Antibody Fv variants against a Spiroplasma citri pentapeptide repeat protein

The target was a pentapeptide repeat-containing protein from Spiroplasma citri, possibly a single domain of it. Its binding site comprised a short strand, the helical stretch after it and neighbouring loops.

Target sequence: MDLEDADLRDAKLQGTDLSFVDLQGTYLRWANLSFANLRDAKLQEAKLQDVEITRQQLDQLTVIEEEL

Starting antibody Fv: VH: QVQLLESGGKLVKPGGSLRLSCAASGFTFSDYDMIWIRQAPGKGLEWISYISLNGDTTIYADSLMGRFTISRDNAKNSLYLQMNSLRTEDTAVYYCARFLILSLGKEPTVKDIYHWGQGTLVTVSS VL: DIVMTQSPLSLPVTPGEPASISCRSSQSLLLSNGYNLLEWYLQKPGQSPQLLIYLASYRDSGVPDRFSGSGSGTDFTLKISRVEAEDAGVYYCMQALDYPFTFGGGTKVEIK

All structures and binding effects described here were computed, not measured. Numbering is sequential along each chain; binder residues are labelled VH or VL, and unlabelled residues belong to the target.

In the starting model, VH CDR-H3 formed backbone hydrogen bonds with the target strand at Asp50, Val51 and Ile53. VH also covered Gln14 and Phe35 in the loops, while VL met the helix around Arg55 and Leu58. Each variant was made from, and compared with, the best design so far, termed the parent.

1. VH D31S with VL L31I and L37F was expected to weaken binding greatly. In the parent, VH Asp31 hydrogen-bonded to Gln14, VL Leu31 lay against Leu58 and Asp59, and VL Leu37 against Arg55 and Gln56. The variant could not be placed reliably on the target. A shorter reach to Gln14 or crowding at the helix may have been responsible, and the parent was kept.

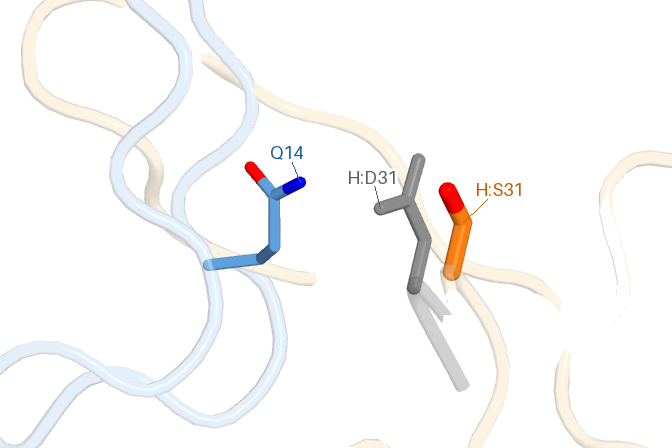
VH D31S near target Gln14, laid onto the parent's pose, with the old side chain gray, the new one orange and the target blue. In every panel, a dashed line is a polar contact in that particular model; a bond that most other predictions lack is treated as absent in the text.

2. VH D33F with L102E likely made a far looser binder than the parent, according to the prediction. VH Asp33 had contacted Phe35, while VH Leu102 had paired its backbone with Ile53 and packed against Arg55 and Leu58. No dependable binding mode emerged. Placing a carboxylate beside nonpolar Leu58 was plausibly costly, although the added ring could also have crowded Phe35. Neither replacement was retained.

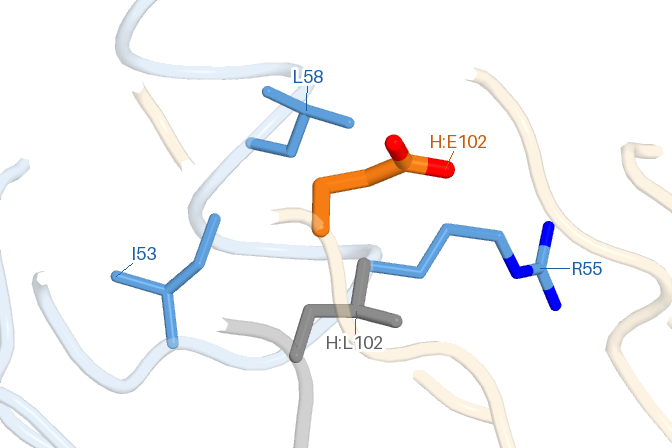
VH L102E with target Ile53, Arg55 and Leu58.

3. The predicted outcome of VH S103T was a more stable complex. VH Ser103 had only grazed Asp50 and Val51, whereas threonine packed against Asp50. Threonine keeps the hydroxyl, adds a methyl group and favors an extended backbone, which probably suited a segment running alongside the target strand. This variant became the parent.

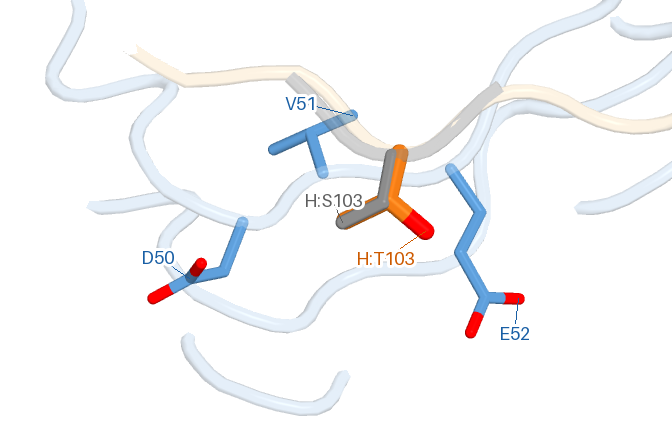
VH S103T beside target Asp50, Val51 and Glu52.

4. The computed affinity conferred by VH I101L and L102M with VL L55F trailed the parent's by a wide margin. VH Ile101 had rested on Phe35, Glu52 and Ile53, VH Leu102 on Arg55 and Leu58, and VL Leu55 on Leu58. The variant lacked a trustworthy pose and was discarded. All three replacements remained hydrophobic, suggesting that shape mattered at one or more of these positions.

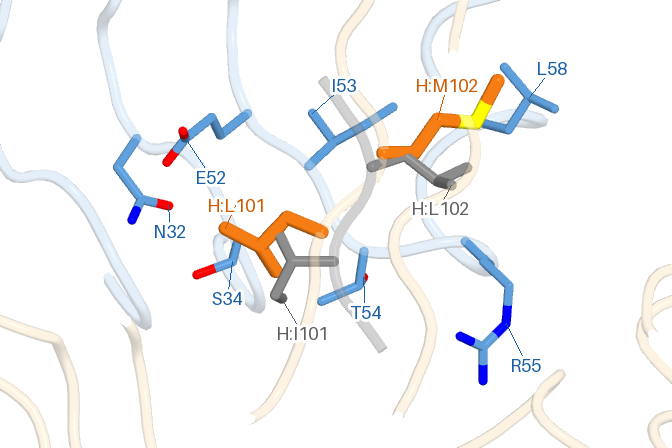
VH I101L and L102M with target residues including Glu52, Ile53, Arg55 and Leu58.

5. Predicted affinity for the VL Y99K variant fell sharply. VL Tyr99 had made only marginal contact with Gln56, yet lysine left the complex without a well-defined arrangement. The contacts did not explain this loss; the aromatic ring may have supported the conformation of CDR-L3. The parent was kept.

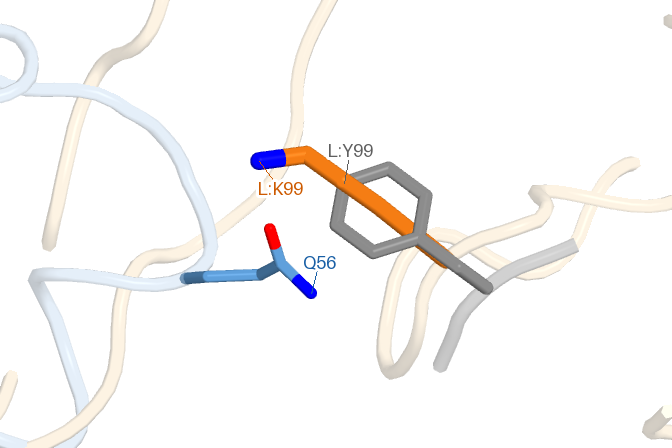
VL Y99K near target Gln56, laid onto the parent's pose.

6. VH Y32E and L100E with VL Y99D were predicted to weaken binding severely. VH Leu100 had packed against Arg55, while VH Tyr32 and VL Tyr99 had skimmed Phe35 and Gln56, respectively. No reliable complex was obtained, and the variant was dropped. The cost of removing water from three new carboxylates may have outweighed any attraction to Arg55.

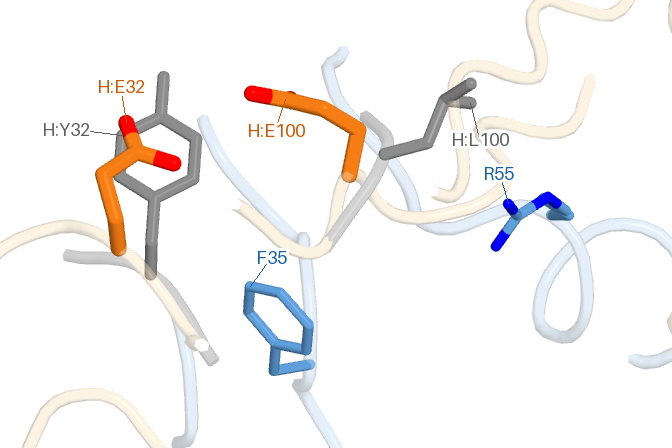
VH L100E and Y32E with target Phe35 and Arg55, laid onto the parent's pose.

7. VH Y114Q with VL L37E was modelled as a much looser binder. VH Tyr114 had scarcely reached Arg55, but VL Leu37 had supplied a nonpolar surface for Arg55 and Gln56. The variant's placement was uncertain, and it was not retained. The new glutamate might have repelled VL Glu39, which already formed a salt bridge with Arg55.

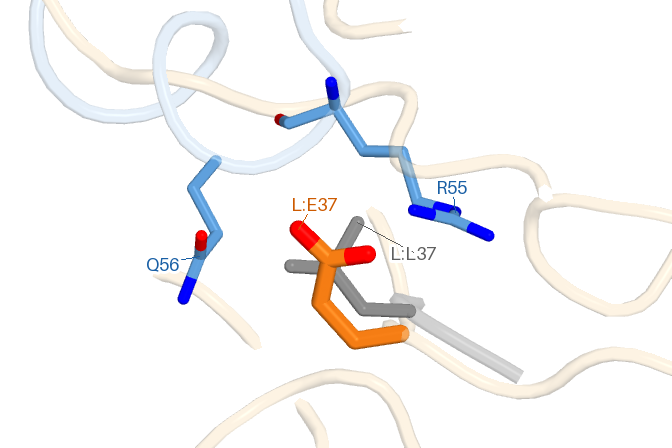
VL L37E with target Arg55 and Gln56, laid onto the parent's pose.

8. The computed outcome of VL L31I with S32Y was a strongly destabilized complex. VL Leu31 had covered Leu58 and Asp59, and VL Ser32 had brushed Asp59. New contacts could not be assigned with confidence. Branching nearer the backbone, or a large ring in place of serine, may have fitted poorly against the helix. The parent stood.

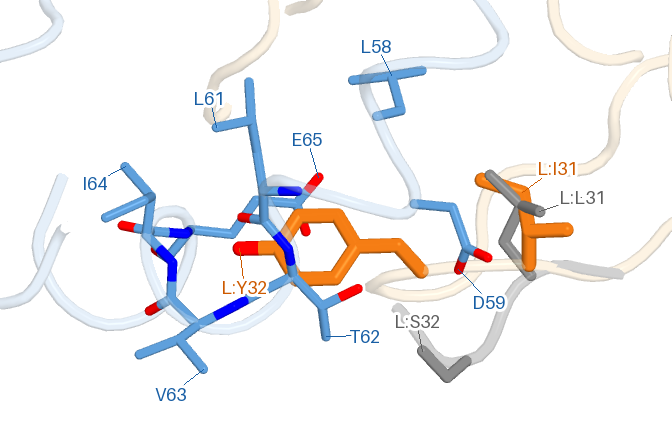
VL L31I and S32Y with target Leu58, Asp59 and Leu61 through Glu65, laid onto the parent's pose.

9. The predicted affinity conferred by VH Y32P, K111S and Y114H fell far below the parent's. The salt bridge from VH Lys111 to Glu52 gave way to a serine hydrogen bond, with packing preserved. VH His114 lost the tyrosine's faint contact with Arg55, and VH Pro32 remained marginal to Phe35. Loss of the charge pair was a plausible cause, although proline could also have distorted CDR-H1. The variant was discarded.

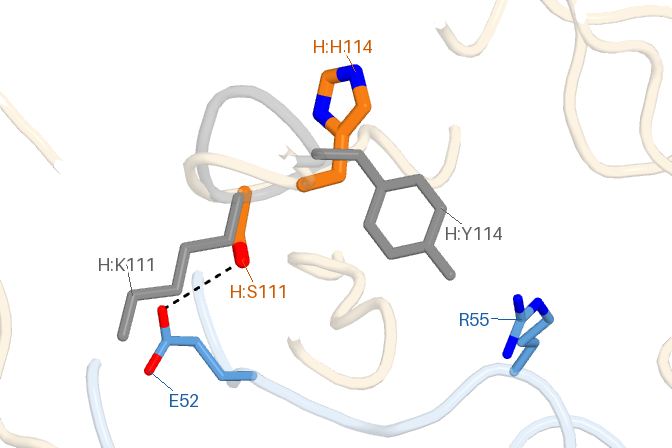
VH K111S and Y114H with target Glu52 and Arg55.

10. Predicted affinity for the variant carrying VH F99H and L100W with VL E39Y dropped steeply. VH Phe99 had lain against Phe35 and Thr54, while VH Leu100 and VL Glu39 had both held Arg55. No credible pose remained, perhaps because the arginine lost its salt-bridge partner and was crowded by large rings. None of these replacements was kept.

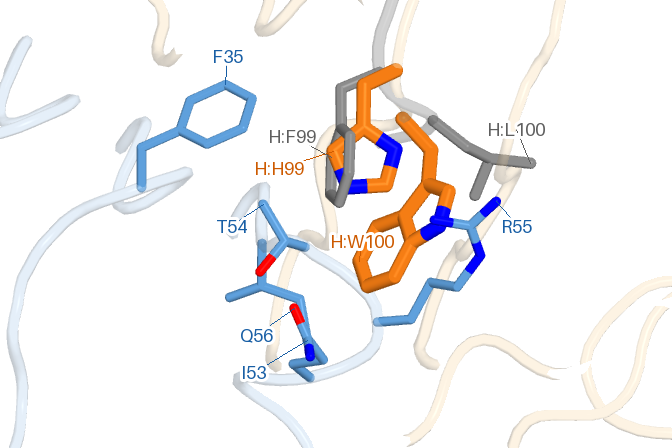
VH F99H and L100W with target Phe35 and Ile53 through Gln56, laid onto the parent's pose.

11. VH D33G and F99E with VL D98E were expected to strengthen binding. VH Glu99 kept the phenylalanine's contact with Phe35, no longer packed against Thr54 in this model, and gained a salt bridge to Arg55. VH Gly33 retained little of the aspartate's contact with Phe35, VL Glu98 stayed peripheral to Gln56, and VL Leu37 lost its packing with Gln56. The new charge pair offered the simplest explanation, possibly helped by removal of the nearby VH Asp33 charge, but no replacement was isolated. All three were carried forward.

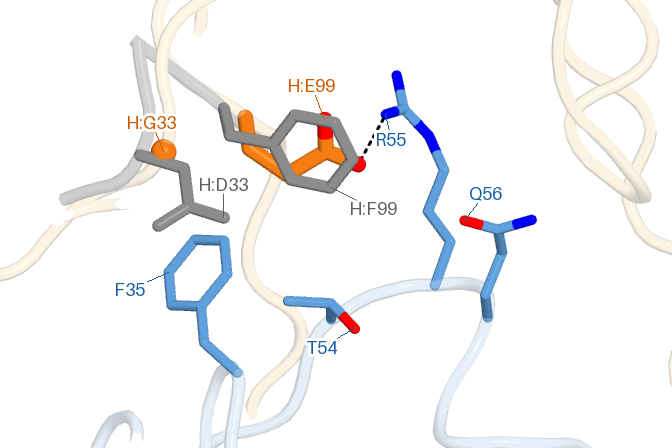
VH F99E and D33G with target Phe35, Thr54, Arg55 and Gln56.

12. VL Y58N with F101Y likely gave a tighter binder than the parent, as modelled. VL Phe101 had packed against Gln56 alone, whereas tyrosine also reached Arg55. VL position 58 made no consistent target contact before or after. Extending the ring with a hydroxyl may have suited this polar patch, though an indirect effect of VL Y58N remained possible. Both replacements entered the parent.

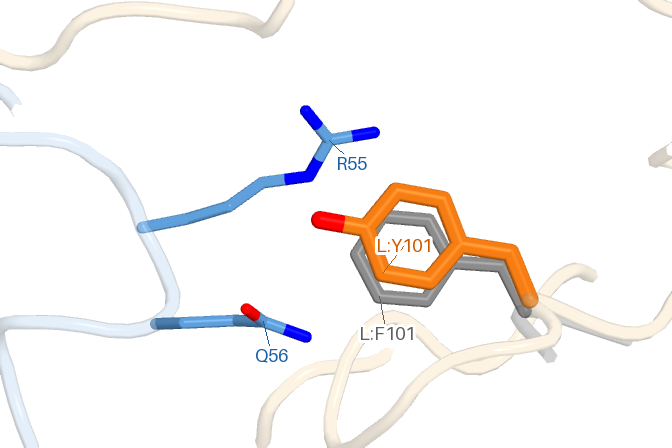
VL F101Y with target Arg55 and Gln56.

13. The predicted outcome of VH I101V with VL E98D was a less stable complex. VH Ile101 had spanned Phe35, Glu52, Ile53 and Thr54; valine, one carbon smaller, packed only against Ser34 and Phe35. The reversion at VL position 98 left its slight contact with Gln56 unchanged. Lost packing on the strand therefore seemed the likelier cause, and the parent was kept.

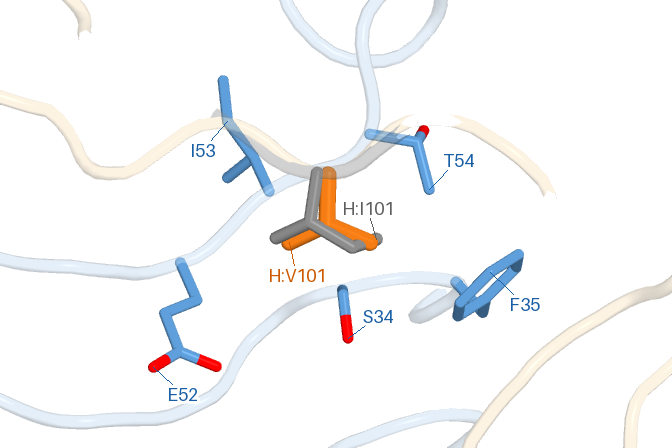
VH I101V with target Ser34, Phe35 and Glu52 through Thr54.

14. The computed affinity conferred by VL Y35I with Y99R trailed that of the parent. Like the tyrosines they replaced, VL Ile35 packed against Leu58 and VL Arg99 grazed Gln56. Elsewhere, VL Tyr101 gained a hydrogen bond to Gln56, while VH Glu99 lost the Thr54 contact it made in the current parent. These mixed changes did not clearly explain the decline. The variant was dropped.

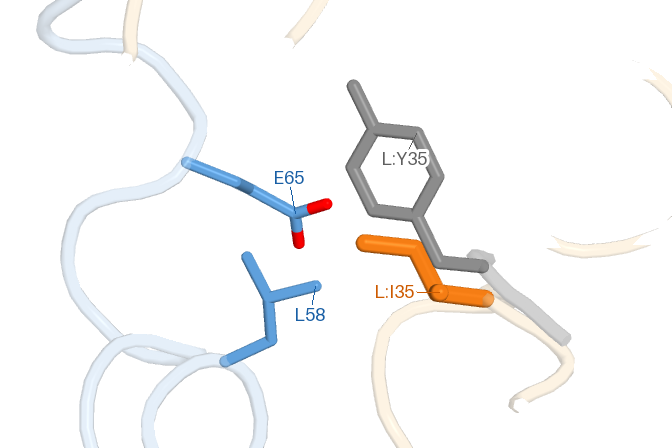
VL Y35I with target Leu58 and Glu65.

15. Predicted affinity for the variant combining VH L53S and E99D with VL Y35N went down greatly. VH Leu53 had covered Gln14 and Phe35, VH Glu99 had contacted Phe35 and Thr54 while bridging to Arg55, and VL Tyr35 had lain against Leu58. No convincing pose was found. Every side chain became shorter, which may have reduced nonpolar packing and put Arg55 beyond the acid's reach. The parent was retained.

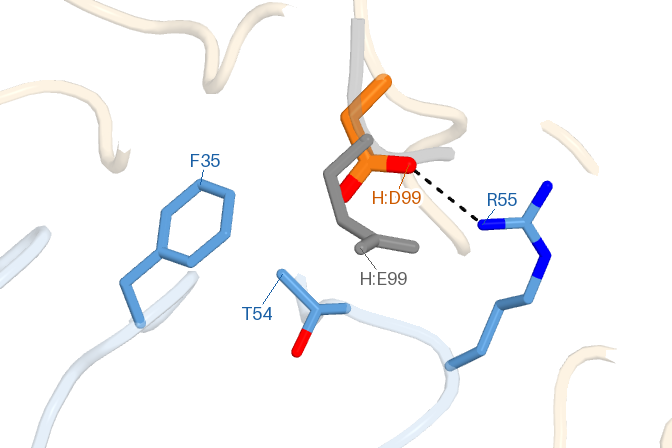
VH E99D with target Phe35, Thr54 and Arg55.

16. VH L53S with VL L97S was expected to weaken binding. VH Ser53 lost the leucine's packing against Phe35 and hardly met Gln14, while VL Ser97 preserved a backbone hydrogen bond to Gln56. VH Asp31 traded packing against Gln14 for a salt bridge to Lys12 and backbone hydrogen bonds to Gln14 and Asn32. VH Glu99 lost its Phe35 packing and its Arg55 salt bridge. The new polar contacts apparently did not compensate, and the variant was discarded.

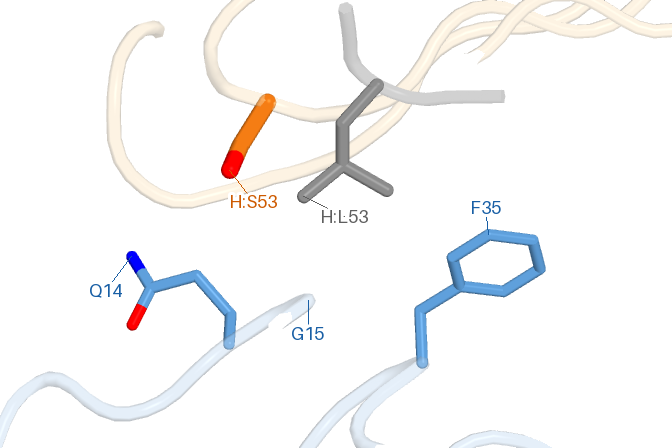
VH L53S with target Gln14, Gly15 and Phe35.

The best design overall was variant 12, carrying VH D33G, F99E and S103T with VL Y58N, D98E and F101Y. It was predicted to bind far better than the starting Fv, with moderate confidence in the modelled interface.

Final sequence: VH: QVQLLESGGKLVKPGGSLRLSCAASGFTFSDYGMIWIRQAPGKGLEWISYISLNGDTTIYADSLMGRFTISRDNAKNSLYLQMNSLRTEDTAVYYCARELILTLGKEPTVKDIYHWGQGTLVTVSS VL: DIVMTQSPLSLPVTPGEPASISCRSSQSLLLSNGYNLLEWYLQKPGQSPQLLIYLASNRDSGVPDRFSGSGSGTDFTLKISRVEAEDAGVYYCMQALEYPYTFGGGTKVEIK

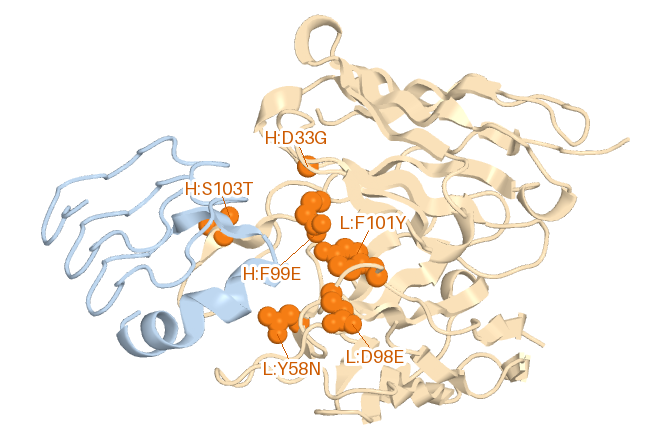
The final complex, with the target pale blue, the binder pale orange and side chains that differ from the start as orange spheres.

Taken together, the predictions favored a CDR-H3 that paired with the target strand through the backbones of VH Leu102 and VH Leu104. The preferred side chains along it were VH Thr103 against Asp50, VH Ile101 spanning Phe35 and the strand, and positively charged VH Lys111 opposite Glu52. Arg55 was best accommodated by the acids VH Glu99 and VL Glu39, with packing from VH Leu100, VL Leu37 and VL Tyr101. Nonpolar or aromatic cover was favored for Leu58, from VH Leu102, VL Leu31, VL Tyr35 and VL Leu55, and for Phe35, from VH Leu53.

The predictions disfavored exchanging the packing leucines for acids or bulky rings, shortening the side chains that reached Phe35, Glu52 or Arg55 from VH positions 53, 101 and 111, substituting aspartate for VH Glu99, and replacing VL Tyr99 despite its slight contact. Only VH S103T and VL Y99K were examined alone, so the other preferences rested on combined replacements and modelled contacts.